Mutations at the interface of a nanobody with a Bacillaceae transglycosylase

The target is a transglycosylase from Bacillaceae, possibly a single domain of it. The site spans the N-terminal strand, neighbouring strands bearing aromatic side chains, and a helical surface rich in arginine and lysine.

Target sequence: MNVTCNEGCQKEFKITEIKTDLVEKLPGNVERFYFACPNCAQVYTSYFLDDSMKEMQQEIRELKSKQNLKIKQKNRLMTLTRKLAAMNERHKKAYREATENHG

Starting nanobody: QVQLVESGGGLVQAGDSLRLSCAASGRIYDLYAIAWFRQAPGKEREFVAAIEWERSLTYYADSVRGRFTISKDNAKNTVNLRMNSLKSEDTAIYYCAAMLVGLDYDIDTEKLYDYWGQGTQVTVSS

Every structure and change in binding described here is computed, and none is measured. Numbering is sequential along each chain and follows no antibody scheme. All mutations are in the binder, and each trial modifies the best design so far, called the parent sequence.

(1) The first trial puts serine in place of Thr58, glutamate in place of Leu100 and arginine in place of Asp114. Thr58, in CDR2, pairs its backbone with target Thr4; in CDR3, Leu100 rests against target Thr81 and Arg82, and Asp114 forms a salt bridge with target Lys64. In the prediction, these mutations seem to hurt binding greatly. No reliable pose emerges, although arginine might be repelled by the lysine.

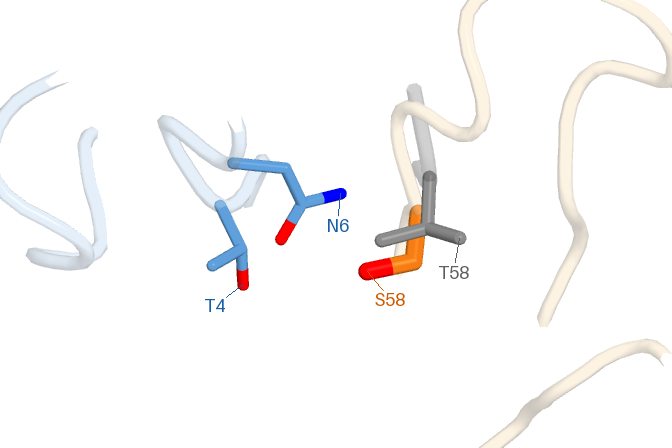
Serine in place of Thr58 beside target Thr4 and Asn6, with the old side chain gray, the new one orange and target residues blue. Each close-up shows one of several predicted models, with close polar atoms joined by dashes; only those that persist from model to model count as bonds in the text.

(2) Lysine in place of Leu57 accompanies valine in place of Asp108 and alanine in place of Asp114. Leu57 lies against target Val3 and Tyr44, while the aspartates meet target Met1 and Lys64, respectively. Against the parent sequence, the variant loses heavily on predicted affinity. Its placement is uncertain, but introducing charge into a hydrophobic contact is one plausible cost.

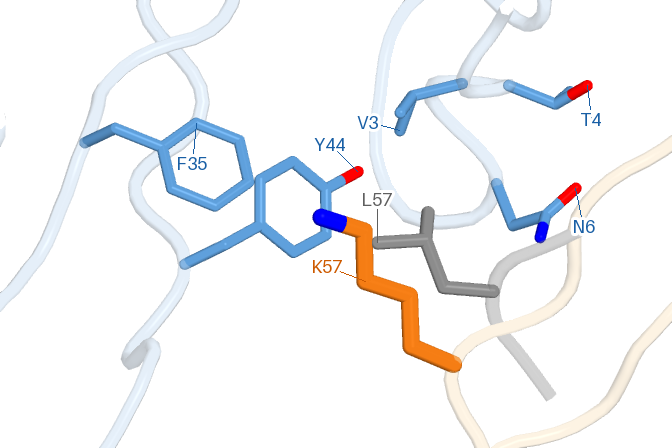
Lysine in place of Leu57, with target Val3, Phe35 and Tyr44.

(3) CDR1 receives tryptophan in place of Arg27 and asparagine in place of Tyr32, alongside tyrosine in place of strand-pairing Thr58 in CDR2. Arg27 touches target Arg82 despite their like charges, and Tyr32 has no stable partner. The expectation is that this combination weakens binding sharply. Without a dependable structure, the cause remains open.

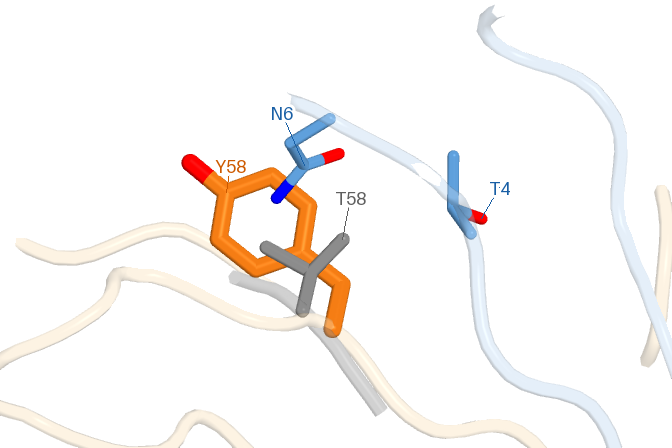
Tyrosine in place of Thr58, with target Thr4 and Asn6.

(4) This trial puts asparagine in place of Leu57, threonine in place of Asp104 and alanine in place of Tyr105. Leu57 covers target Val3 and Tyr44, and Asp104 pairs with target Arg61. Tyr105 sits against target Ile18, Thr20, Phe35 and Ser46, hydrogen bonding to the last. With these mutations, the modelled binder appears to fall far below the parent sequence. It finds no convincing pose, perhaps because nonpolar surface and a salt bridge are removed together.

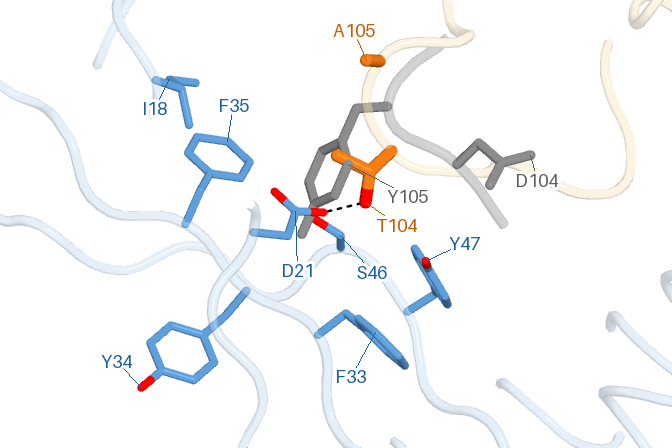
Alanine in place of Tyr105 and threonine in place of Asp104, with target Ile18, Phe35, Ser46 and Tyr47.

(5) CDR3 takes valine in place of Tyr105, leucine in place of Ile107 and glycine in place of Asp114. The original residues contact the target's Phe35 patch, Met1 and Lys64, respectively. The set seems to damage predicted binding severely. The new contacts are unresolved; a lost ring or a more flexible loop could contribute.

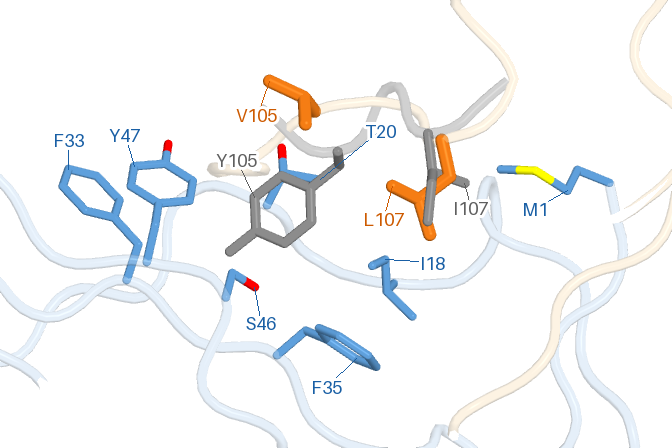
Valine in place of Tyr105 and leucine in place of Ile107, laid onto the parent's pose, with target Met1, Phe35 and Ser46.

(6) Three rings are exchanged, with arginine in place of Tyr32, serine in place of Tyr59 and isoleucine in place of Tyr115. Tyr32 lacks a lasting contact, Tyr59 covers target Met1 and Val3, and Tyr115 touches target Met78 while hydrogen bonding to target Arg82. The variant loses badly to the parent sequence on computed affinity. No trustworthy complex results, possibly because packing is removed from both strand and helix.

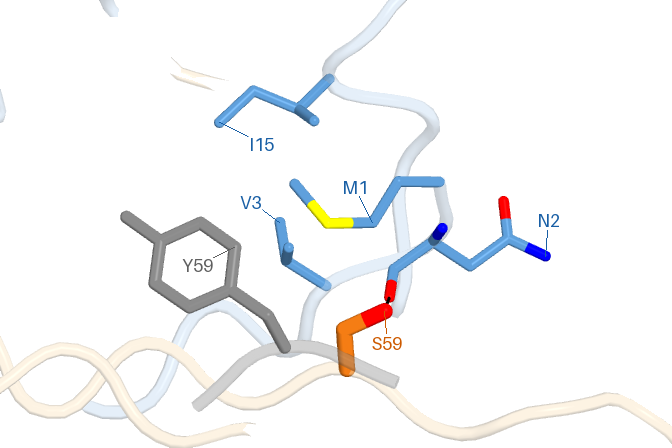
Serine in place of Tyr59, with target Met1, Asn2 and Val3.

(7) Leucine in place of Arg27 and phenylalanine in place of Tyr115 alter two partners of target Arg82, while glycine in place of Asp104 alters that of target Arg61. Binding is expected to weaken greatly. The pose is uncertain, but the missing carboxylate and hydroxyl suggest a cost in polar interactions.

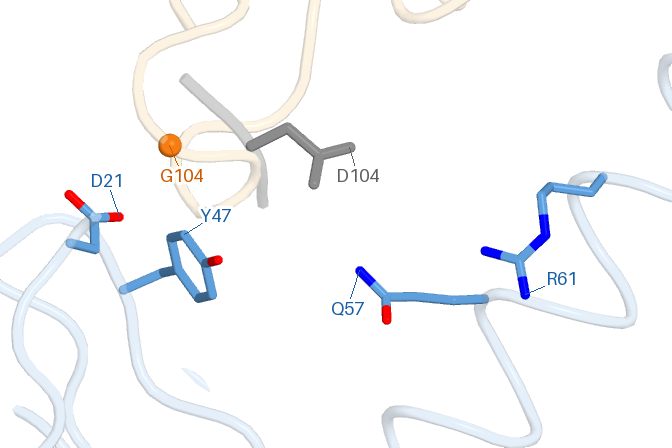
Glycine in place of Asp104, with target Tyr47, Gln57 and Arg61.

(8) Next come aspartate in place of Arg27, leucine in place of Thr58 and glutamine in place of Lys111. The old residues respectively lean on target Arg82, pair with target Thr4 and graze target Lys64. So mutated, the binder appears to underperform the parent sequence in the prediction. Leu58 and Gln111 preserve those contacts, but Asp27 scarcely reaches target Arg82, which also loses its salt bridge to binder Asp30. An opposite charge may be a poor substitute for arginine's long packing surface, though that mutation is not isolated.

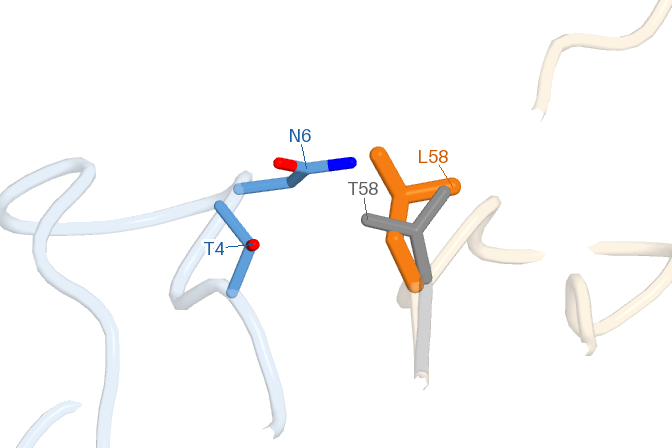
Leucine in place of Thr58, with target Thr4 and Asn6.

(9) Aspartate in place of Glu54 shortens a CDR2 side chain that bridges to target Lys92 and Arg96 but lies near the like-charged target Glu89. The mutation seems to help predicted binding, and the variant replaces the starting design as the parent sequence. Asp54 retains only the Lys92 bridge and avoids Glu89, so reduced repulsion is a likely benefit. Elsewhere, binder Arg27, Leu57 and Val101 gain contacts with target Arg82, Phe35 and Thr81, respectively, while binder Leu103 loses those with target Tyr47 and Leu84.

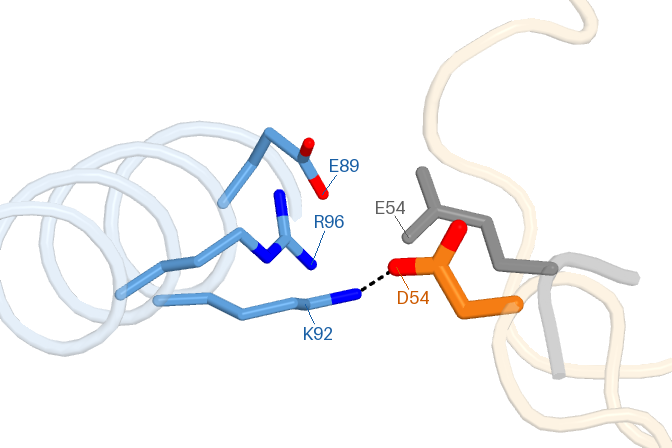
Aspartate in place of Glu54, with target Glu89, Lys92 and Arg96.

(10) Serine in place of Thr58 is tested alone. The threonine now hydrogen bonds to target Asn6 besides pairing with target Thr4. Against the parent sequence, the variant roughly ties on predicted affinity and is not retained. Serine keeps both interactions, suggesting that threonine's methyl group contributes little.

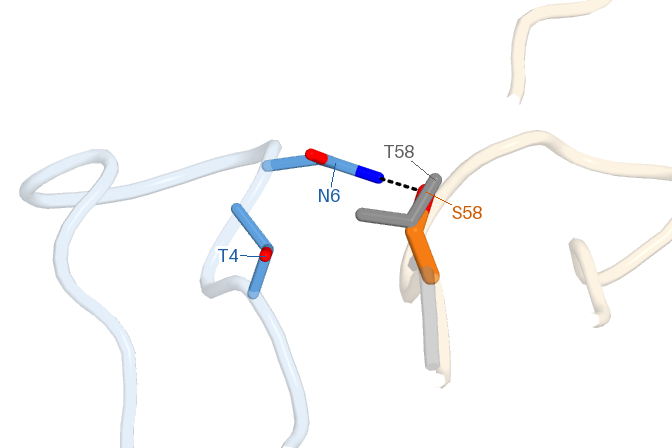
Serine in place of Thr58, with target Thr4 and Asn6.

(11) This trial combines serine in place of Asp30, glycine in place of Arg55 and asparagine in place of Tyr105. Asp30 bridges to target Arg82, Arg55 currently has no regular partner, and Tyr105 covers the target's Phe35 patch. The prediction is that binding weakens drastically. Ser30 hydrogen bonds to target Glu89 instead, Gly55 and Asn105 hold no contacts, and binder Arg27 and Leu100 release target Arg82. Losses at both patches probably contribute.

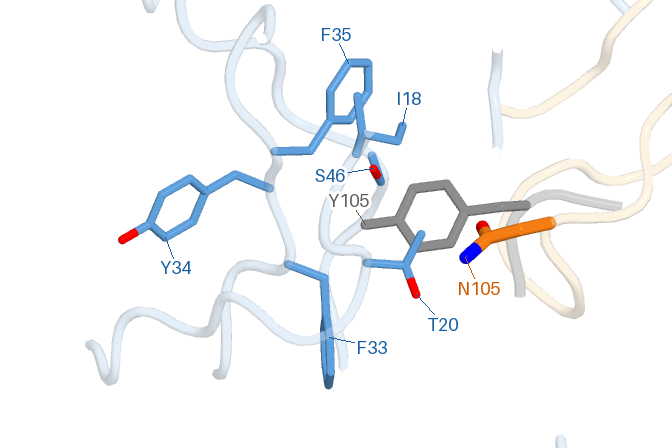
Asparagine in place of Tyr105, with target Ile18, Thr20, Phe35 and Ser46.

(12) Asparagine in place of Tyr59 joins isoleucine in place of Leu103 and phenylalanine in place of Tyr105. On the target, the first position touches Met1 and Val3, the second Gln57, and the third the Phe35 patch, including Ser46. With these in place, the modelled binder appears to trail the parent sequence widely. No reliable arrangement is found. Removing the Tyr59 ring is the largest chemical change, but the conservative mutations cannot be excluded as causes.

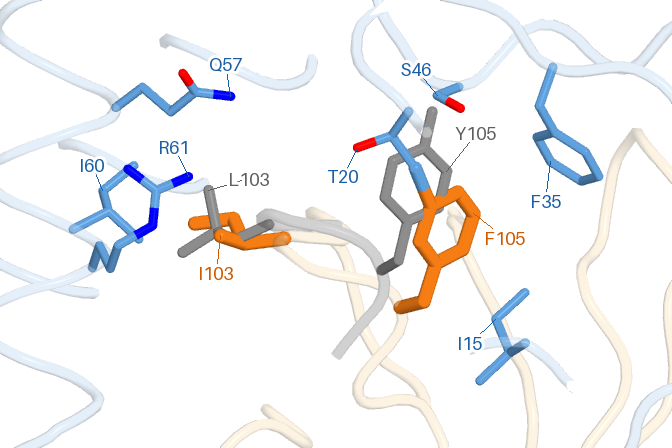
Phenylalanine in place of Tyr105 and isoleucine in place of Leu103, with target Phe35, Ser46 and Gln57.

(13) Tryptophan in place of Gly102 adds bulk where CDR3 only brushes target Tyr47. It seems to matter little for predicted binding and is not carried forward. Trp102 lies against that tyrosine and makes a backbone hydrogen bond to target Gln57, while binder Asp30, Tyr32 and Lys111 also gain contacts. However, binder Tyr105 leaves target Ile18 and Phe35, so gains and losses may cancel.

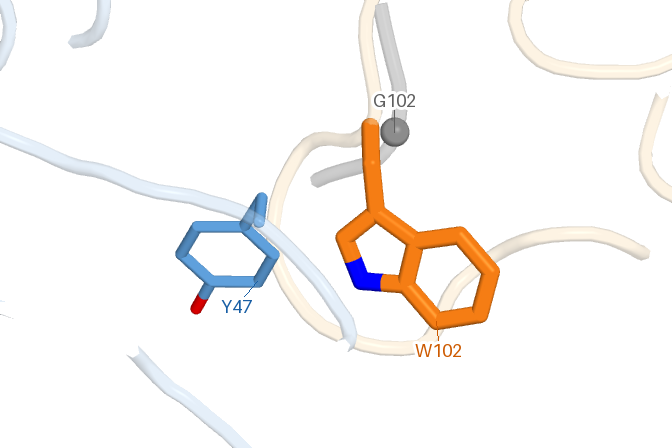
Tryptophan in place of Gly102, with target Tyr47.

(14) Asparagine in place of Tyr105 now appears alone, replacing the ring that contacts target Ile18, Thr20, Phe35 and Ser46. Against the parent sequence, the variant loses heavily on modelled affinity. Asn105 merely skims target Ile15 and Thr20. In this parent, a small amide apparently cannot replace the tyrosine's packing and hydrogen bond.

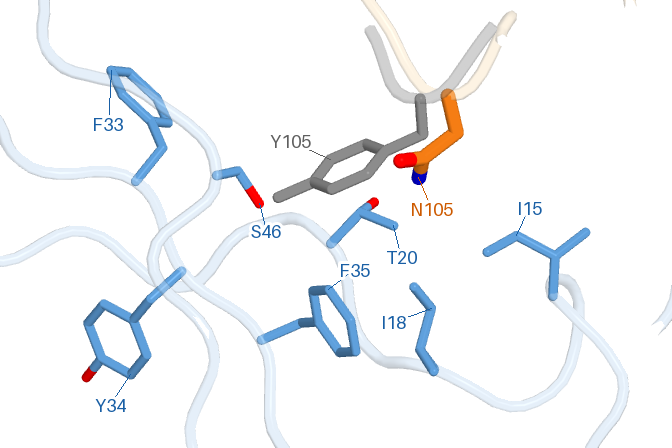
Asparagine in place of Tyr105, with target Ile15, Thr20, Phe35 and Ser46.

(15) Arginine in place of Glu52, in CDR2, accompanies arginine in place of Lys111 and aspartate in place of Leu112, in CDR3. Glu52 has no persistent contact; Lys111 grazes target Lys64, to which the Leu112 backbone hydrogen bonds. The set is expected to strengthen binding, and all three mutations enter the parent sequence. Arg52 hydrogen bonds to the backbone of target Thr45, Asp112 bridges to target Lys64, and Arg111 has no stable partner. These gains may outweigh the lost contacts of binder Leu103 and Asp104 with target Gln57 and Arg61, and Tyr105's lost hydrogen bond to target Ser46.

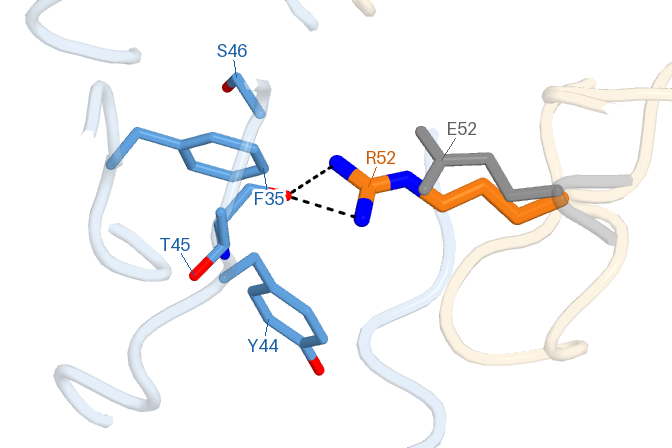
Arginine in place of Glu52, with target Tyr44, Thr45 and Ser46.

(16) This trial puts asparagine in place of Tyr32, leucine in place of Thr58 and tyrosine in place of Asp108. Tyr32 brushes target Ser46, Thr58 bonds to target Thr4 and Asn6, and Asp108 touches target Met1. With these mutations, the binder appears far weaker than the parent sequence in the prediction. Leu58 keeps the backbone pairing but trades the Asn6 hydrogen bond for packing, Tyr108 stays on Met1, and Asn32 is disengaged. Despite some CDR3 gains, binder Tyr59, Val101 and Tyr105 lose target Met1, Leu84 and Thr20, respectively, suggesting a dispersed cost.

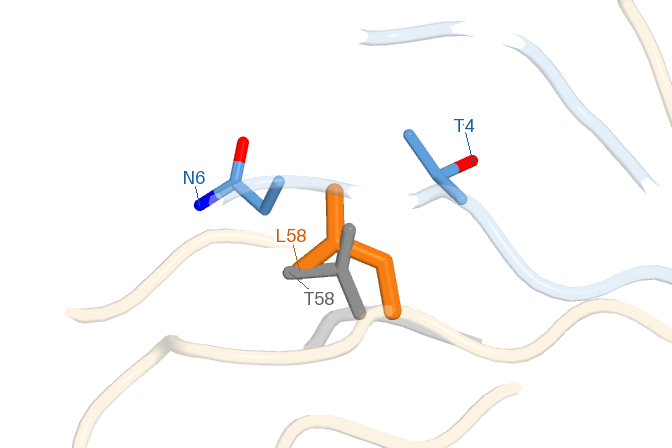
Leucine in place of Thr58, with target Thr4 and Asn6.

(17) Isoleucine in place of Leu31 joins serine in place of Thr58 and asparagine in place of Tyr105. Leu31, in CDR1, lacks a consistent contact, Thr58 bonds to target Thr4 and Asn6, and Tyr105 now rests only on target Thr20. The combination seems to help predicted binding and is retained. Ile31 remains unengaged, Ser58 keeps both bonds, and Asn105 just reaches target Lys64, while binder Leu103 and Asp104 gain contacts with target Gln57. With most of its packing already gone, the tyrosine may have become dispensable, although no single mutation can be credited.

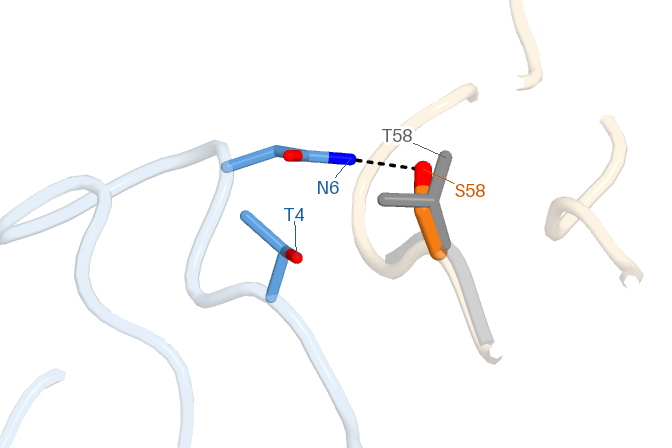
Serine in place of Thr58, with target Thr4 and Asn6.

The best design comes from trial 17 and is predicted to bind far better than the starting nanobody, with a confidently modelled interface. Its new residues are Ile31, Arg52, Asp54, Ser58, Asn105, Arg111 and Asp112.

Final sequence: QVQLVESGGGLVQAGDSLRLSCAASGRIYDIYAIAWFRQAPGKEREFVAAIRWDRSLSYYADSVRGRFTISKDNAKNTVNLRMNSLKSEDTAIYYCAAMLVGLDNDIDTERDYDYWGQGTQVTVSS

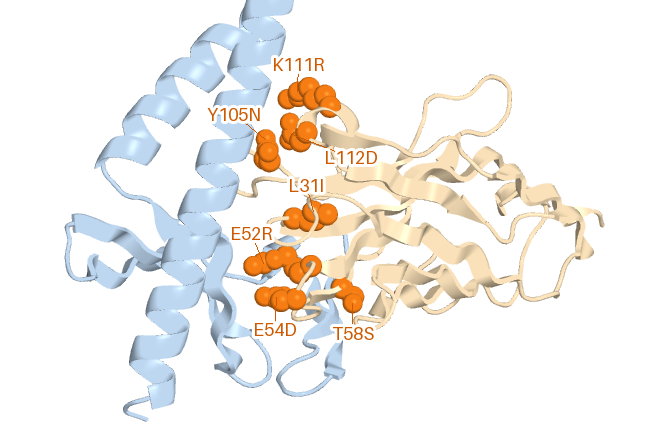
The final complex, with the target pale blue, the binder pale orange and side chains that differ from the start as orange spheres.

Along the strands, the predictions favor backbone pairing of binder positions 58 and 60 with target Thr4 and Asn2, and serine or threonine at 58 to reach target Asn6. Hydrophobic Leu57 and aromatic Tyr59 cover the surface around target Val3, while arginine at 52 donates a hydrogen bond to the target backbone. On the helices, they favor aspartates at binder positions 30, 54 and 104, facing target Arg82, Lys92 and Arg61, with packing from binder Arg27, Leu100, Val101, Leu103 and Tyr115. Only the shorter acid at 54 shows a predicted benefit in isolation, and the Asp112 salt bridge does not persist in the final model.

The predictions discourage polar replacements at binder positions 57 and 59, bulky residues at 58, removal of Asp114 and disruption around target Arg82, although all this evidence comes from combined mutations. At binder position 105 they favor tyrosine while its ring is well packed, and accept asparagine in a design where that packing has largely lapsed.